Scientist: The target is a bacterial UBP-type domain-containing protein, or possibly one domain of it: MLNERCIHIKALATMKHPKRRECEECVQIGAEWVHLRTCQECGGTRCCDSSPRKHASKHARATKHPVIASAGPGERWLYCYPDDAFAEY

The starting nanobody is: EVQLVESGGRLVRTGGSLRLSCAASGRTSNIKVMGWFRQAPGKEREVVAAIFRRKGNTWHADFVKGRFTISRDNAKNTVYLQMNSLKPEDTAVYYCAAKDEYGPLRNYDYWGQGTQVTVSS

Predicted complex (target, then binder):
């Protein structure tokens, strides 16, 4: 599904993918995660809101980077924090 | 840990209207998206509409094209499905669902027991 009204998602030319399937902040502190999200601005991969540490949403709040993509195998979707918008690709 | 209870399903005539309600209780603070699904006899369950909790953005399936509207009441942790211009093809069990993580609109963590909607000619 696409959210046709979100300019942040529309502005993406190419998708950034995880370099490693791990939360880059969790590994530094020995924490665990549930699902992974890759920031479409900086390319960092961080844990989801179901995870104890919620690094992806914290990063988005701190940096204002708007869009994440799922880093799950076979998952092809985007979420934009400022617009609360979801899109599949 | 989240309970969803649907209500409002009944028999209506073609062209009629009906409003379904879904009350959420329990640990509702983590819910990101709520939605309505339906399943007709012999068919697979399909997503009808969804609403995103933060800004109230909505999505509706093409087959309900302006006839159905999902909405919410934040104070009551309740979502609604207003169904207008009902057709016999809308006959189904309607399910409320909720998820506590973003993702595809057909993957939900919590489900209600369903409410029967029957549309007669």

How does it sit on the target?

Colleague: The structures are computer models, and every effect on binding is predicted from them, not measured. Numbering runs sequentially along each chain, without an antibody scheme. In CDR1, K32 forms a salt bridge with target D49. In CDR2, F52 rests on target D84 and F86, while R54, K55 and N57 hydrogen-bond to the target backbone from Y81 to D84. In CDR3, E101 pairs with target R37, and Y102 lies against target W77 and Y79.

Scientist: The first round is D100->S + E101->D. What happens?

Colleague: Binder D100 only grazes target S50. E101, besides pairing with R37, contacts the target's C48 to S50 loop. The variant is predicted to bind better and becomes the baseline. S100 stays peripheral, while D101 keeps the salt bridge but loses hydrogen bonds to the loop backbone and sits near negatively charged target D49. These contacts don't explain the gain, and neither change can be credited alone.

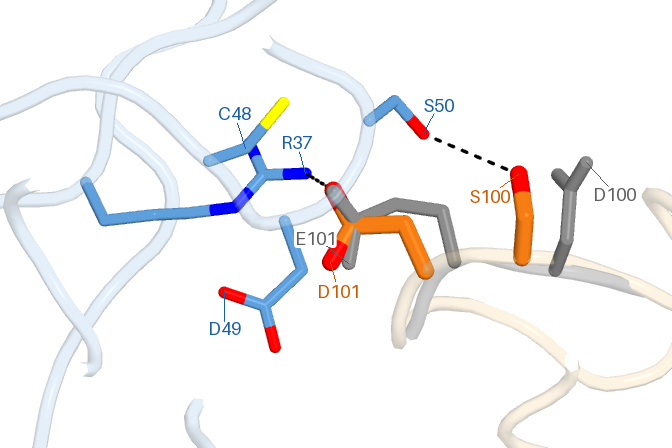
D100->S + E101->D near target R37, C48, D49 and S50, with old side chains gray, new ones orange and target residues blue. The close-ups each come from a single predicted structure, whose polar contacts are dashed; only those that persist from model to model count as bonds in the text.

Scientist: What about G56->Y?

Colleague: This CDR2 glycine just brushes target D84. With tyrosine, predicted binding is much weaker, and no reliable pose emerges. The loop may need glycine's small size or backbone freedom.

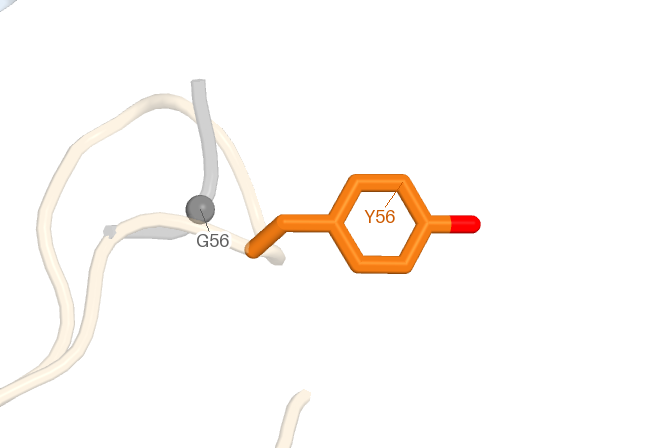
G56->Y, laid onto the baseline's pose.

Scientist: And D101->N + Y102->M?

Colleague: Binder D101 pairs with target R37, and Y102 touches target W77 and hydrogen-bonds to Y79. The pair is predicted to bind far worse. Its placement is uncertain, and losing either the charge or the ring could be responsible.

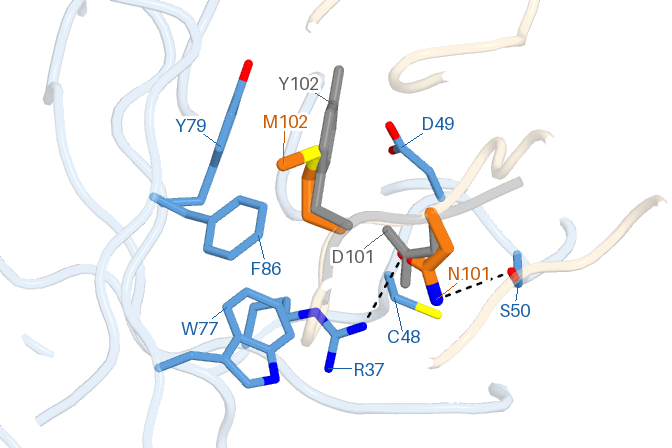
D101->N + Y102->M beside target R37, D49, W77 and Y79.

Scientist: How does Y102->K fare?

Colleague: It replaces the tyrosine lying on target W77 and Y79, and is predicted to bind much more weakly. There is no dependable pose, but burying a charged amine against those rings is plausibly costly.

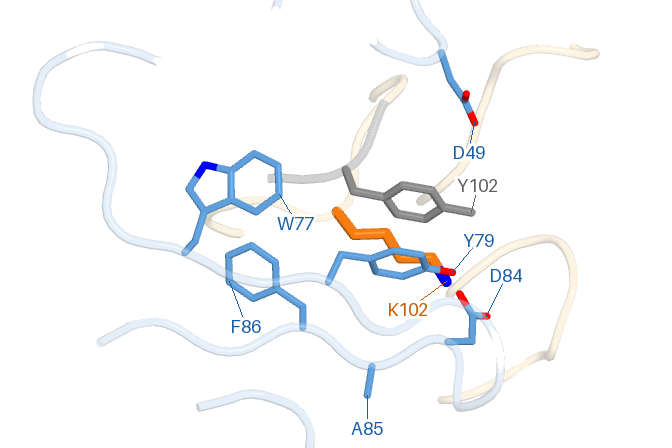
Y102->K laid onto the baseline's pose, near target W77, Y79, D84 and F86.

Scientist: Suppose the changes are R54->K + Y102->F.

Colleague: Binder R54 hydrogen-bonds to target Y79 and the Y81 backbone, and binder Y102 also bonds to Y79. Predicted binding is weaker, with the arrangement unresolved. Both changes remove hydrogen-bonding groups, so either might matter.

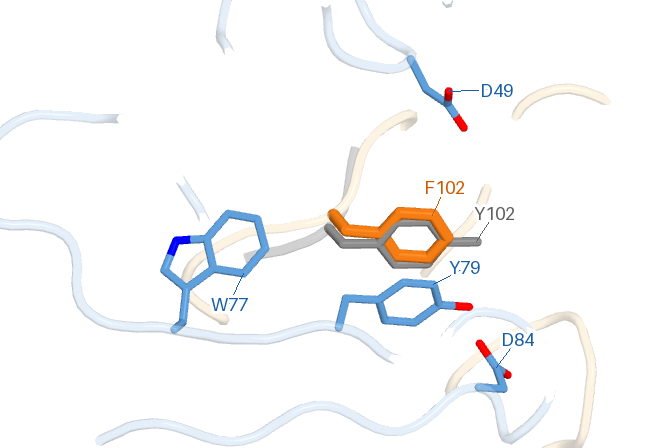
Y102->F near target D49, W77, Y79 and D84.

Scientist: What comes of R54->S + P104->S?

Colleague: Besides making those bonds, R54 leans on target D84, while binder P104 meets target W77. This variant is predicted to bind much worse and cannot be placed reliably. Serine may lack the arginine's reach, the proline's rigidity, or both.

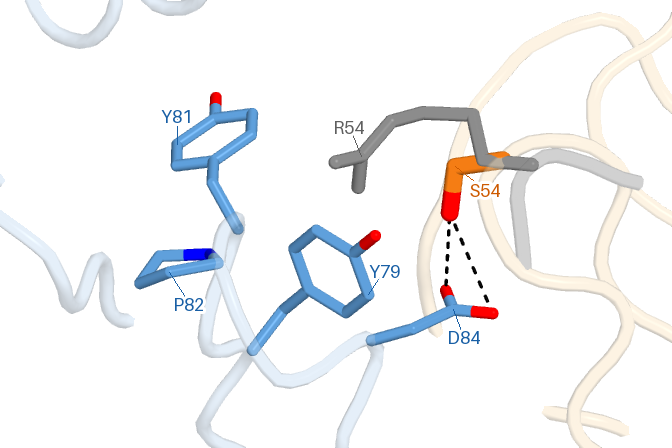
R54->S beside target Y79, Y81, P82 and D84.

Scientist: And D101->Q?

Colleague: The aspartate pairs with target R37 and sits against C48 and D49. Glutamine makes predicted binding far weaker. No clear pose results, though a neutral amide cannot preserve a salt bridge, which may explain it.

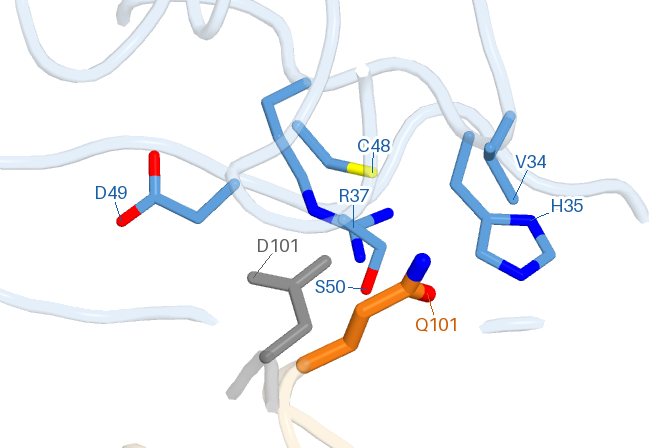
D101->Q laid onto the baseline's pose, near target H35, R37, C48, D49 and S50.

Scientist: What does D101->W do?

Colleague: Again target R37 loses its partner, and the design is predicted to bind far more weakly. Its contacts are uncertain, but bulk beside the target loop may compound the loss of charge.

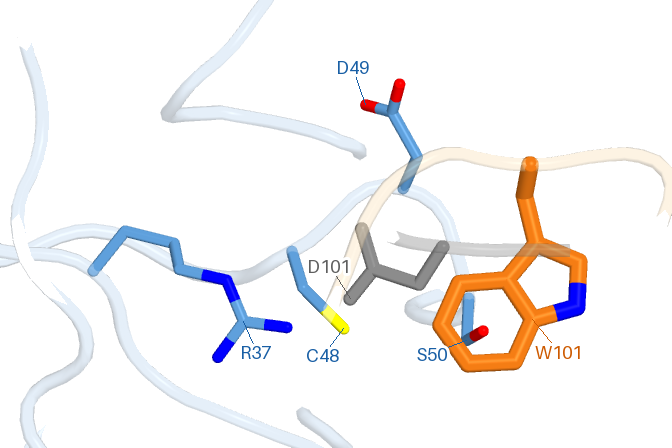
D101->W beside target R37, C48, D49 and S50.

Scientist: How about K32->G + L105->M?

Colleague: Binder K32 pairs with target D49, whereas L105 has no consistent partner. The combination is predicted to bind worse. Without a trustworthy pose, I can't distinguish between a lost salt bridge, a looser CDR1 and an effect of methionine.

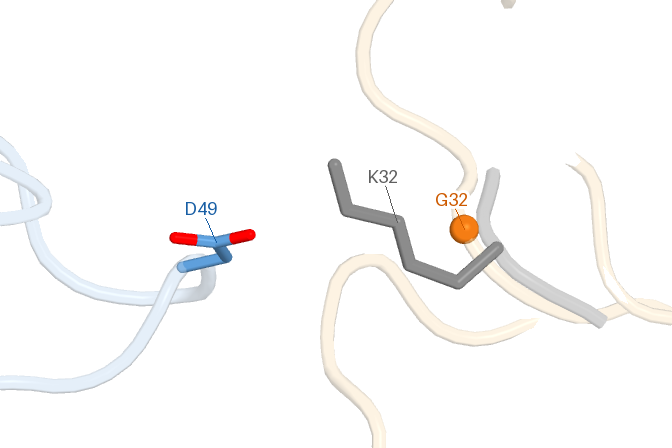
K32->G beside target D49.

Scientist: And D101->N on its own?

Colleague: This swaps the aspartate facing target R37 for a neutral residue of nearly the same shape. Predicted binding is much weaker, with no settled pose. That points to the charge, and means the earlier loss with D101->N + Y102->M needn't involve methionine.

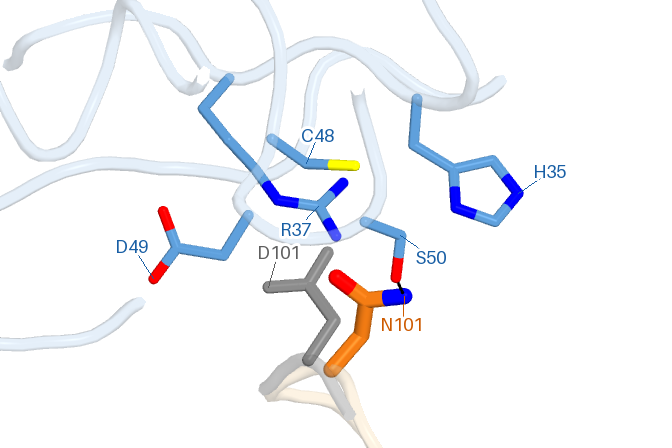
D101->N near target H35, R37, C48, D49 and S50.

Scientist: What happens with Y102->I?

Colleague: The tyrosine contacts target W77 and Y79, hydrogen-bonding to the latter. Isoleucine is predicted to bind far more tightly and joins the baseline. It touches both rings plus target F86, and its backbone bonds to target R37. Binder D101 also gains hydrogen bonds to target S50, although binder K32 and F52 lose some packing. A compact, branched hydrophobic side chain probably lets CDR3 seat better.

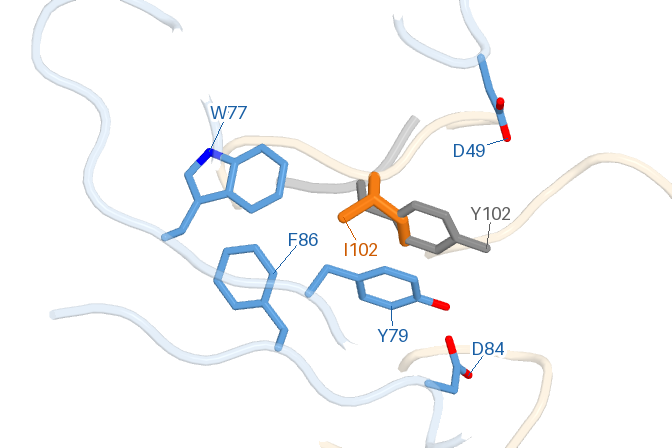
Y102->I among target D49, W77, Y79, D84 and F86.

Scientist: The next round is G103->D. How does it do?

Colleague: The glycine only skims target W77 and F86. Predicted binding is much stronger, so this change is carried forward too. D103 rests on target W77, and binder F52 gains contact with target Y79 and D84. Yet D103 sits near negatively charged target E75, and binder I102 loses its contacts with target R37 and F86. The loop may adopt a better shape, but the contacts don't fully explain the gain.

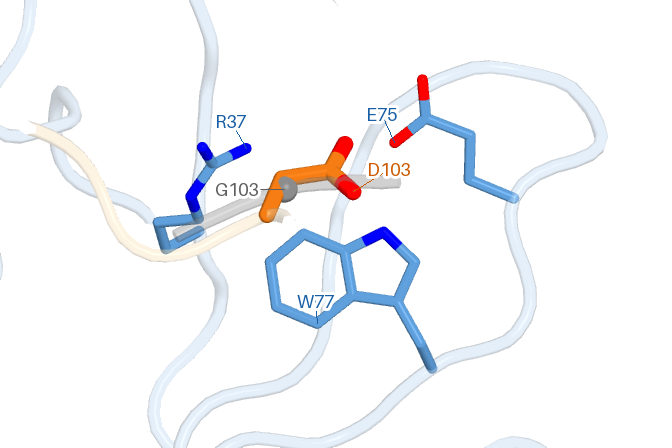
G103->D near target R37, E75 and W77.

Scientist: What about D101->E + D103->A?

Colleague: Binder D101 now holds target R37, D49 and S50, with D103 against target W77. The variant is predicted to bind far worse, and its pose is unclear. Glutamate retains the charge, so its extra length, the loss of D103, or both may be responsible.

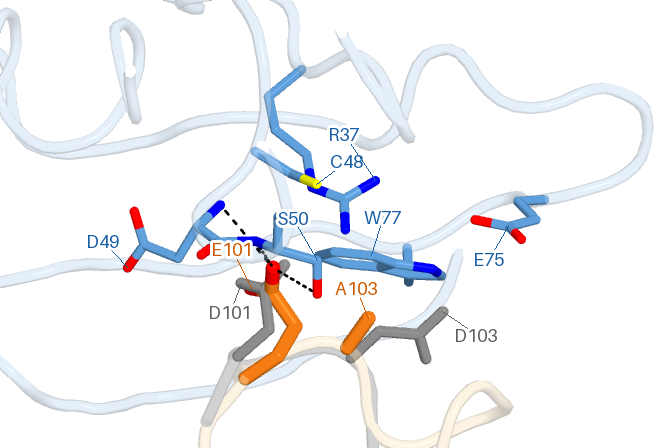
D101->E + D103->A near target R37, D49, S50, E75 and W77.

Scientist: And F52->M + P104->S?

Colleague: Binder F52 lies across target Y79, D84 and F86, and P104 now meets that same F86. Predicted binding is far weaker. With no firm pose, I can only suggest that losing one or both binder rings undermines packing on these strands.

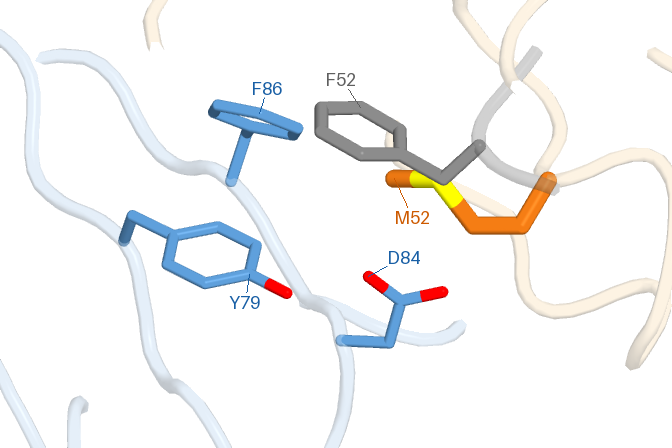
F52->M beside target Y79, D84 and F86.

Scientist: How does I102->W compare?

Colleague: Isoleucine nestles against target W77 and Y79. With tryptophan, the design is predicted to bind much more weakly. W102 contacts target Y79 and Y81, leaving W77. Despite some new contacts elsewhere, binder D101 loses its hydrogen bond to the target D49 backbone, and binder W59 its bond to target E88. The large ring probably displaces its neighbors.

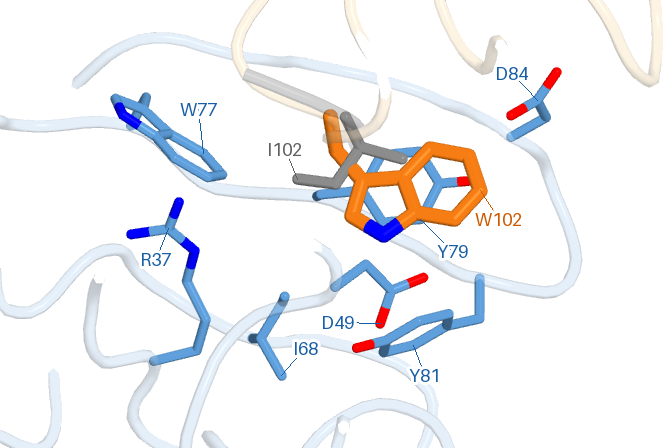
I102->W near target R37, D49, W77, Y79 and Y81.

Scientist: What of K32->L?

Colleague: The lysine forms a salt bridge with target D49. Predicted binding is about the same, and the baseline keeps lysine. Leucine hardly reaches D49, suggesting this bridge contributes little. The loss with K32->G + L105->M may therefore reflect glycine or methionine instead.

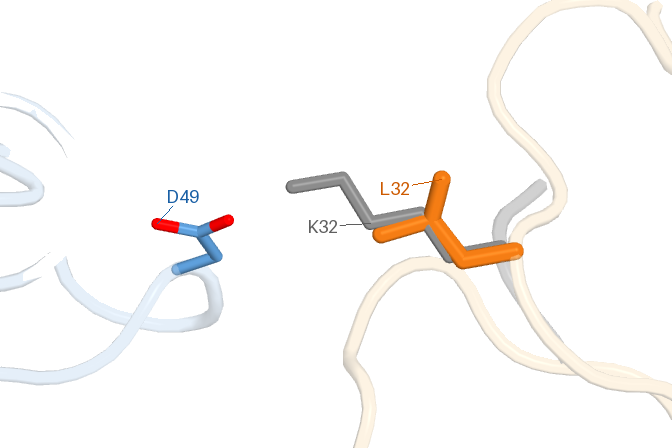
K32->L beside target D49.

Scientist: And F52->L + R106->Y?

Colleague: Binder F52 spans target Y79, D84 and F86, while R106 forms a salt bridge with target E75. The pair is predicted to bind much worse. L52 misses target F86, and Y106 touches target E75 and W77 without the charge pairing. Binder D101 also loses its hydrogen bonds to the target loop. Any of these losses could contribute.

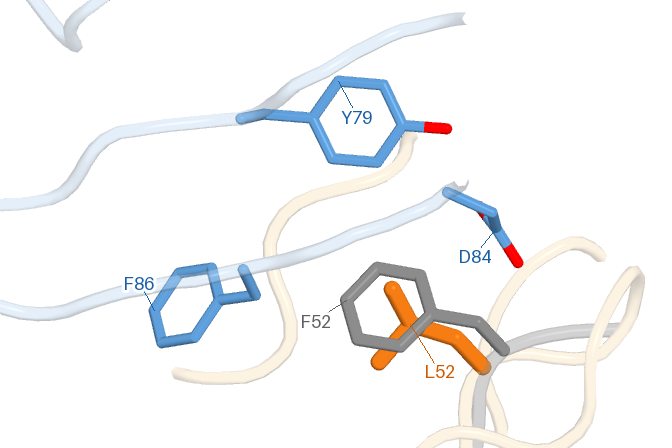
F52->L beside target Y79, D84 and F86.

Scientist: What does N107->E bring?

Colleague: This CDR3 asparagine makes only glancing contact with target H35. Predicted binding is essentially unchanged, so the baseline stands. E107 hydrogen-bonds to H35, but binder K55 loses its bond to the target P82 backbone, perhaps offsetting that.

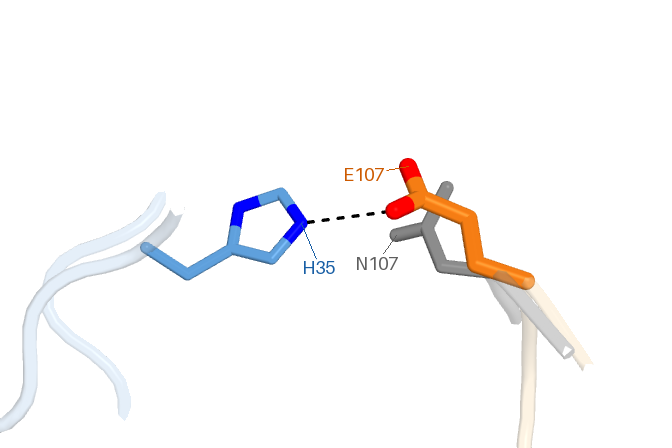
N107->E beside target H35.

Scientist: And D103->I?

Colleague: The aspartate lies on target W77, close to E75. Isoleucine leaves predicted binding far weaker, with no reliable placement. Relieving the like-charge pairing is evidently not enough, and a branched hydrophobic residue may distort this part of CDR3.

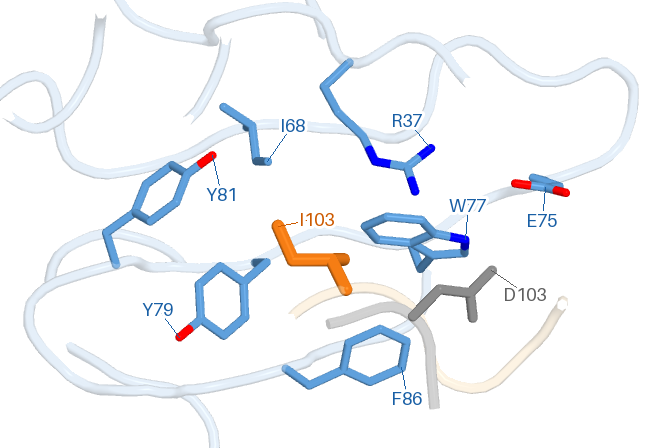
D103->I near target R37, E75, W77, Y79 and F86.

Scientist: Which variant ranks highest overall?

Colleague: The one carrying D100->S + E101->D + Y102->I + G103->D. It is predicted to bind far better than the start, with a confidently modelled interface. Its sequence is: EVQLVESGGRLVRTGGSLRLSCAASGRTSNIKVMGWFRQAPGKEREVVAAIFRRKGNTWHADFVKGRFTISRDNAKNTVYLQMNSLKPEDTAVYYCAAKSDIDPLRNYDYWGQGTQVTVSS

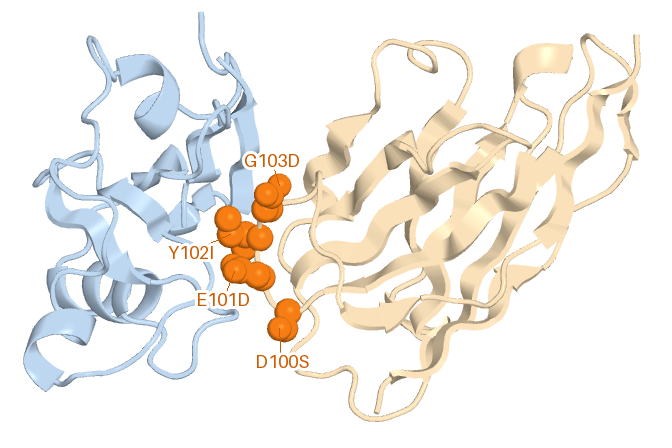
The final complex, with the target pale blue, the binder pale orange and side chains that differ from the start as orange spheres.

Scientist: So what does this target want from a binder?

Colleague: The predictions favor a CDR3 with an acid at 101, aspartate in the best design, to engage target R37 and the loop at D49 and S50. They favor compact, hydrophobic isoleucine at 102 against target W77 and Y79, and aspartate at 103 despite nearby target E75.

In CDR2, they favor glycine at 56. The best design also keeps aromatic F52 on the target's strands and R54, K55 and N57 along its backbone, with CDR3's P104 on target F86 and R106 paired with target E75. Support for those comes only from contacts or combined changes. Binder positions 32 and 107 look more tolerant.

The predictions argue against neutral residues at 101, lysine or tryptophan at 102, isoleucine at 103 and tyrosine at 56.